# Redesigning a minibinder against PCu(A)C

The starting design was a 76-residue minibinder, modelled with its strands and second helix against the copper chaperone PCu(A)C from Longimonas sp.

Target sequence: MLAYTRFLGAAVLCTALVLGGCGAEAPDDASSPAEDNASSDPLTVSDAWVRPVAEGGVTALYATVHRREATPDTLLRIEAPFSDRTEIHETVERDDGTMGMDELEQGLLLPASSETRLQPGGLHGMLYDANRTLSIGDTVEVTLHFAEGASQTVQASVRNTPPPHQAP

Starting binder: NKRRLIMIKYVYFKSREELLEYMKKVEPKVDPKQLKVFRELVEEVENAPDKPYAAEVYYFDNGTFDVYSPYPPLNQ

The binder's first strand set Ile8 against target Met101, and Tyr10 against target Thr91, Met99 and Gly121. On the second strand, Tyr58 and Phe60 met target Met126 and Val58, while Tyr68 on the third lay along target Arg51. The second helix reached target Pro52 through Ala54, as well as Asn160.

All structures were computed rather than measured, as was each verdict on whether binding grew, fell or held. Below, residues belong to the binder unless assigned to the target.

## Round 1: Asn1 to Gln, Leu41 to Glu

The modelled interaction became much weaker, and the starting design remained the baseline. On the second helix, Glu41 rested against target Asn160 as leucine had, while the terminal Gln1 only grazed target Asp129. Gln34 lost its hold on target Ala54. A charge may be unwelcome at 41, though neither change was tested alone.

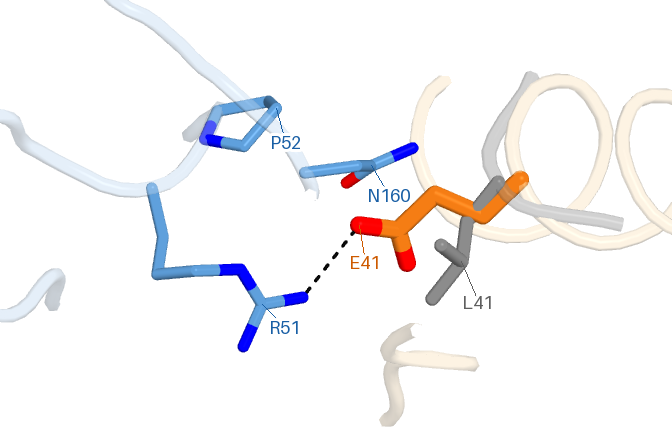
Leu41 to Glu, with the old side chain gray, the new one orange, and target Arg51, Pro52 and Asn160 blue. Here and below, any dashes link polar atoms that lie close in one sampled model; some don't hold up in repeat predictions, and the text doesn't count them.

## Round 2: Ile8 to Met, Tyr68 to Lys

This pair strengthened the modelled interaction and became the baseline. The longer Met8 reached target Thr91 as well as Met101. Lys68 preserved tyrosine's contact with target Arg51 and its hydrogen bond to the backbone of target Val58, and neighbouring Ser69 gained bonds to target Arg51 and Asn160. Flexible side chains may have let the strands settle more closely.

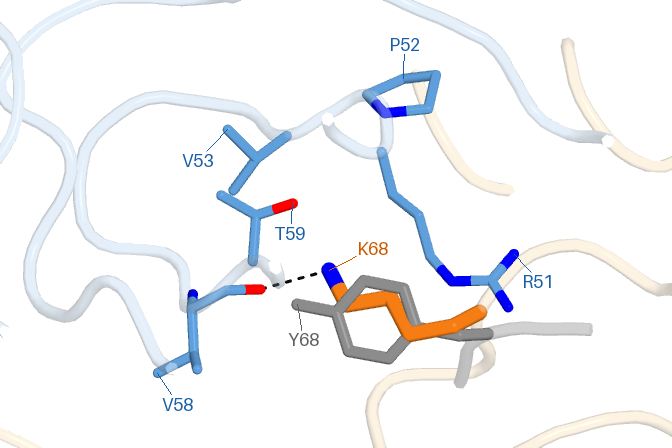
Tyr68 to Lys beside target Arg51, Pro52 and Val58.

## Round 3: Met23 to Leu, Ser69 to Gly, Tyr71 to Asp

The modelled interaction grew stronger again, and all three changes were carried forward. In the loop after the third strand, Asp71 kept tyrosine's contact with target Pro120 and added a salt bridge to target Arg51. Gly69 gave up serine's hydrogen bonds, but Lys68 gained one to the backbone of target Pro52, perhaps helped by glycine's flexibility. Position 23, on the first helix, had no lasting target contact before or after.

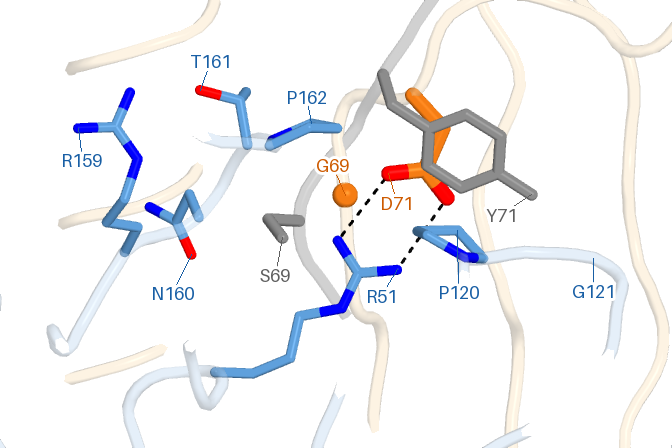
Tyr71 to Asp and Ser69 to Gly near target Arg51, Pro120 and Asn160.

## Round 4: Met8 to Val, Asp71 to Pro

The result was a weaker modelled interaction, so the baseline stood. Val8 still met target Met101, but Pro71, having no charge, lost the salt bridge to target Arg51. Glu56 also lost a hydrogen bond to target Tyr62. Either valine's shorter reach or proline's rigidity could have contributed.

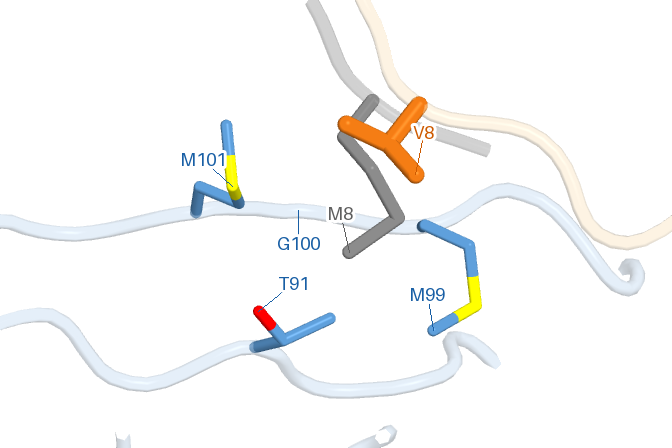
Met8 to Val with target Thr91, Met99 and Met101.

## Round 5: Leu41 to His, Asp66 to Ala

The modelled interaction weakened sharply, and neither change was kept. His41 brushed target Asn160 much as leucine had, and Ala66 lost the third strand aspartate's faint contact with target Val58. These small differences did not explain the loss, although this was another poor result with a more polar residue at 41.

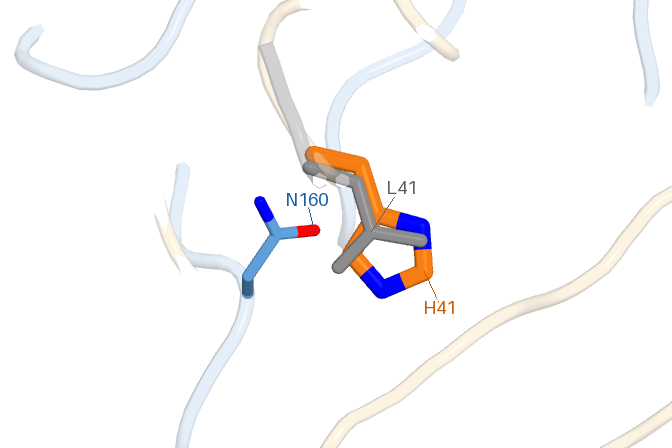
Leu41 to His beside target Asn160.

## Round 6: Lys9 to Leu, Leu74 to Gln

The modelled interaction was essentially unchanged, and the baseline was retained. On the first strand, both lysine and leucine only skimmed the region of target Met99. In the terminal loop, Gln74 made lighter contact with target Gly121 than leucine had. These positions appeared to tolerate the swaps, unless opposing effects cancelled.

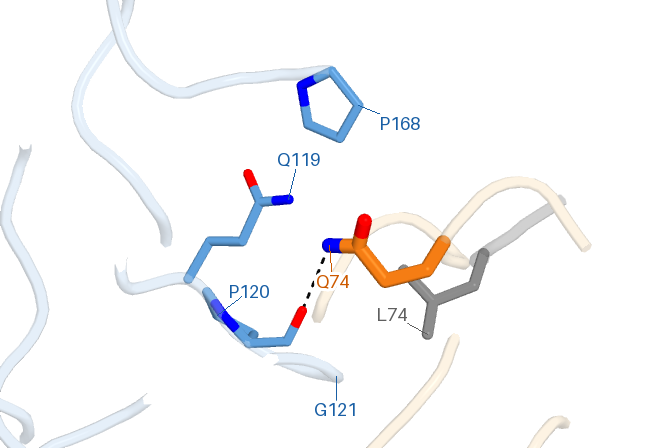
Leu74 to Gln near target Pro120 and Gly121.

## Round 7: Lys9 to Tyr, Gln34 to Arg

A much weaker modelled interaction ruled this variant out. It could not be placed reliably on the target, so its contacts were unknown. In the baseline, Gln34 on the second helix hydrogen-bonded to the backbone of target Ala54 and Glu55. Arginine may have been too long for that geometry, but the bulky Tyr9 could also have been responsible.

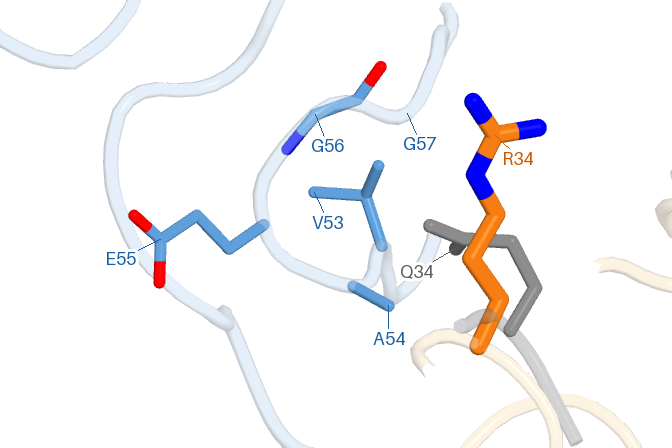
Gln34 to Arg with target Ala54, Glu55 and Gly56.

## Round 8: Lys68 to Tyr, Gly69 to Ser

Restoring these two starting residues made the modelled interaction far weaker, and the baseline held. Tyr68 kept the bond to the backbone of target Val58 but lacked lysine's bond to target Pro52. Ser69 did not recover its earlier hydrogen bonds, and Pro70 left target Thr161. Lysine's amino group, which can donate to several carbonyls at once, seemed better suited here than a hydroxyl on a rigid ring.

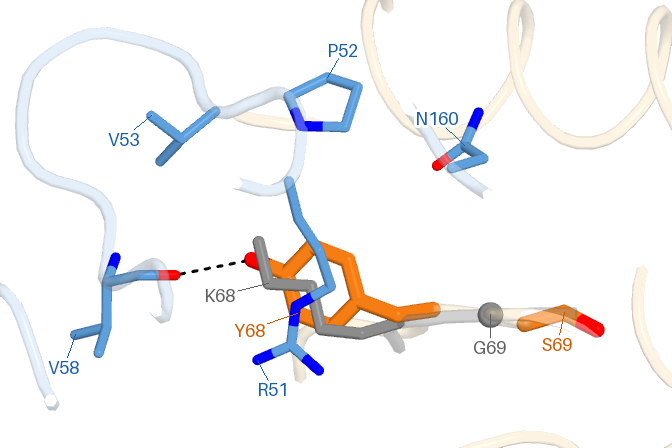
Lys68 to Tyr and Gly69 to Ser beside target Arg51, Pro52, Val58 and Asn160.

## Round 9: Glu44 to Leu, Glu56 to Lys, Asp71 to Arg

The modelled interaction became far weaker, and the changes were dropped. No dependable binding arrangement emerged. In the baseline, Glu56 on the second strand and Asp71 both formed salt bridges with target Arg51, so making both positive probably introduced repulsion. On the second helix, leucine could not replace the hydrogen bond from Glu44 to target Asn160.

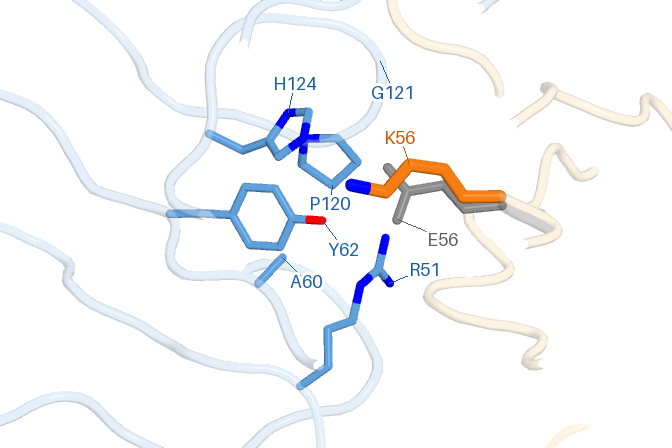
Glu56 to Lys near target Arg51 and Tyr62, with the variant laid onto the earlier design's pose.

## Round 10: Tyr58 to Val, Asp66 to Tyr

This pair weakened the modelled interaction and was set aside. Tyr58 had covered target Val58 and Met126, whereas the smaller valine had no lasting contact. Tyr66 leaned on target Gly57 and Val58, but Glu56 lost its salt bridge to target Arg51. A ring on the third strand apparently could not compensate for the one removed from the second.

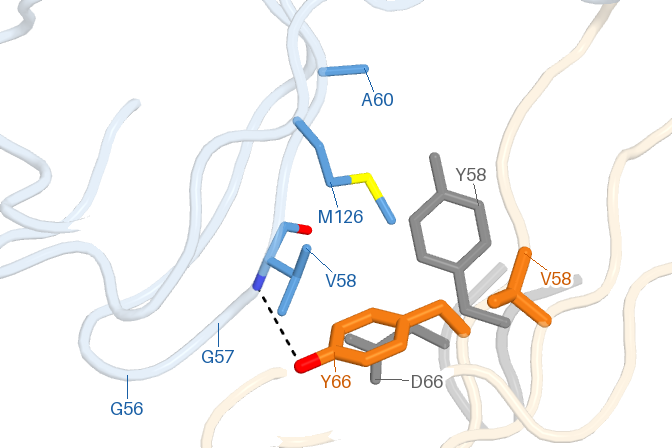
Asp66 to Tyr and Tyr58 to Val with target Gly57, Val58 and Met126.

## Round 11: Glu56 to Asp, Tyr58 to Arg

The modelled interaction came out weaker, leaving the baseline in place. Asp56 had glutamate's charge but lost its bonds to target Arg51 and Tyr62, suggesting that length mattered. Arg58 retained contact with target Met126 but not target Val58, and brought a charge to a nonpolar patch.

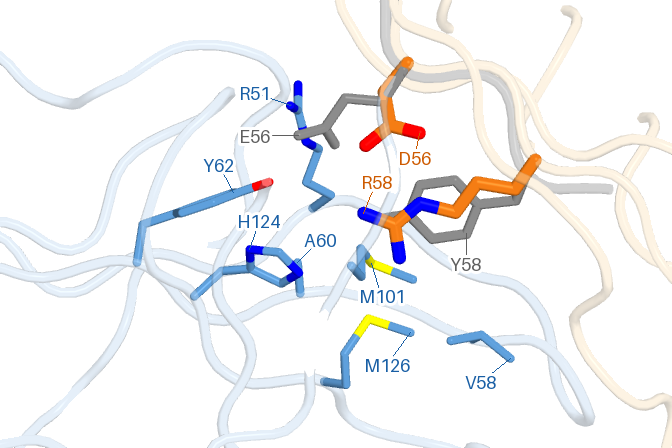
Tyr58 to Arg and Glu56 to Asp near target Arg51, Val58, Tyr62 and Met126.

## Round 12: Leu19 to Asn, Asp71 to Ala

A stronger modelled interaction made this the new baseline. Ala71 gave up the salt bridge to target Arg51, showing that it was dispensable, and position 19 on the first helix stayed clear of the target. Elsewhere, Arg3 and Asp66 gained hydrogen bonds to the backbone of target Gly56 and Val58 respectively, and Tyr58 reached target Met101. The binder may have reseated slightly, through either change.

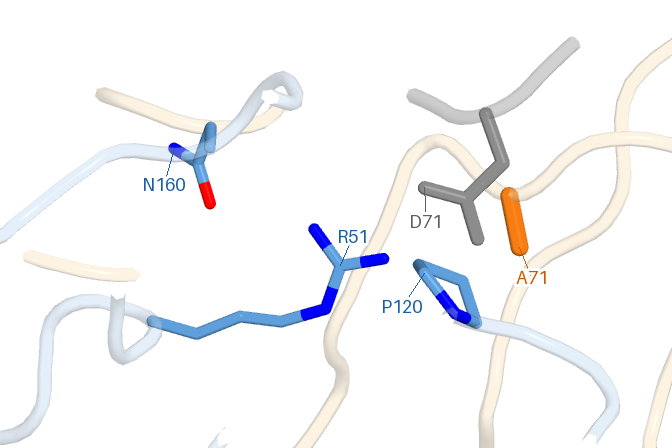
Asp71 to Ala beside target Arg51, Pro120 and Asn160.

## Round 13: Met8 to Ile, Lys68 to Phe

The modelled interaction got much weaker, and the baseline stayed. Ile8 still touched target Met101 and added a backbone hydrogen bond with target Met99. Phe68 remained against target Arg51 but, lacking a side-chain donor, lost the bonds to target Pro52 and Val58. That loss seemed the likelier cause, though it was not isolated.

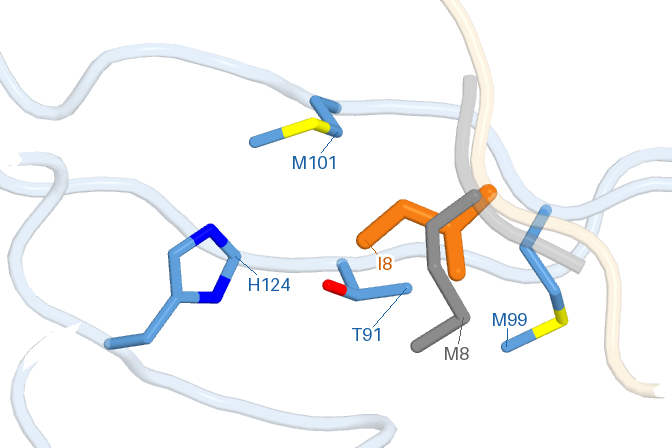
Met8 to Ile near target Met99 and Met101, with the old binder laid onto the new pose.

## Round 14: Val37 to Leu, Lys68 to Phe, Gly69 to Ala

Together these greatly weakened the modelled interaction and were discarded. On the second helix, Leu37 covered target Pro52 through Ala54, just as valine had. Phe68 spread over target Val58, Thr59 and Ala60 without lysine's hydrogen bonds. Target Arg51 lost both its bond to the backbone at 69 and its salt bridge with Glu56. Broader nonpolar contact seemed a poor trade for this polar network.

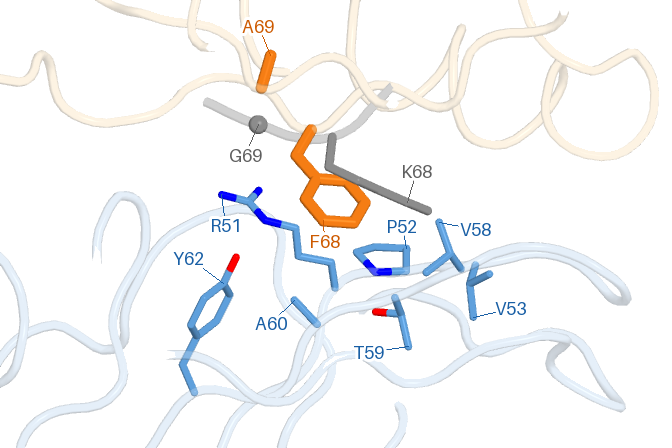
Lys68 to Phe and Gly69 to Ala with target Arg51, Val58, Thr59 and Ala60.

## Round 15: Val37 to Leu, Lys68 to Arg

The modelled interaction was weaker, and neither change was adopted. Leu37 and Arg68 kept their predecessors' partners, including the hydrogen bonds to target Pro52 and Val58, while Tyr58 slipped off target Met101. The contacts explained little, although extra bulk at either position may have disturbed the fit.

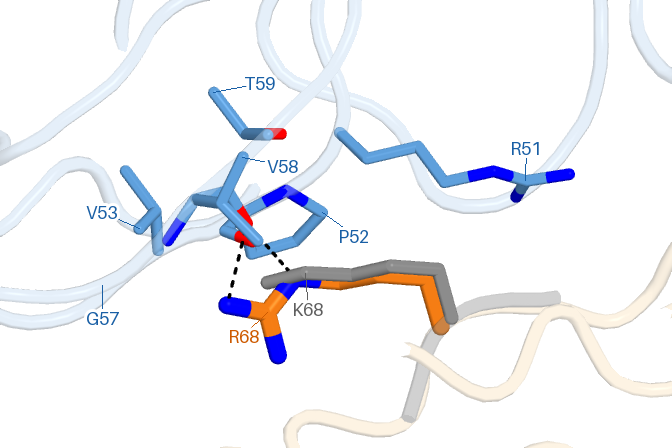
Lys68 to Arg beside target Arg51, Pro52 and Val58.

## The final design

The best design came from round 12, with a confidently predicted interface and a much stronger modelled interaction than the start. It carried Ile8 to Met, Leu19 to Asn, Met23 to Leu, Tyr68 to Lys, Ser69 to Gly and Tyr71 to Ala.

Final binder: NKRRLIMMKYVYFKSREENLEYLKKVEPKVDPKQLKVFRELVEEVENAPDKPYAAEVYYFDNGTFDVKGPAPPLNQ

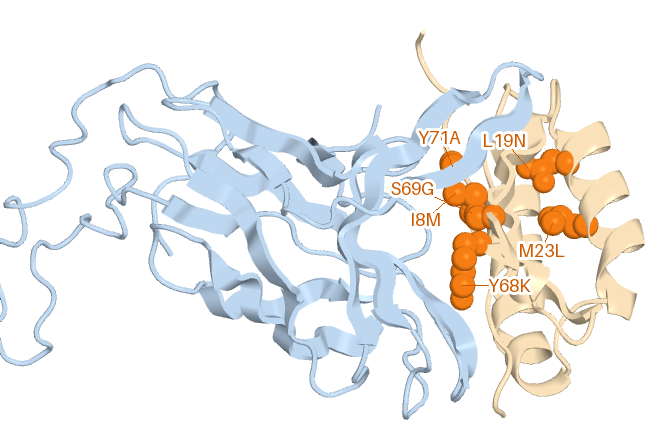
The final complex, with the target pale blue, the binder pale orange and side chains that differ from the start as orange spheres.

## What this target wants

Because changes always came in groups, these preferences remain inferences. The predictions favored hydrogen bonds to the target's exposed backbone: lysine at 68 for target Pro52 and Val58, and glutamine at 34 for target Ala54 and Glu55. Around target Arg51, they favored glutamate's reach at 56, glycine at 69 and a small residue at 71, which needed no charge.

For the target's nonpolar surface, they favored methionine at 8 against target Met101, and tyrosine at 58 across target Val58, Met101 and Met126. Valine at 37 and leucine at 41 were best retained. Leu5, Tyr10 and Phe60 also lined the interface but were never varied.

The predictions argued against aromatic rings at 68, polar residues at 41, shortening Glu56, removing the ring at 58, and placing positive charges at 56 and 71.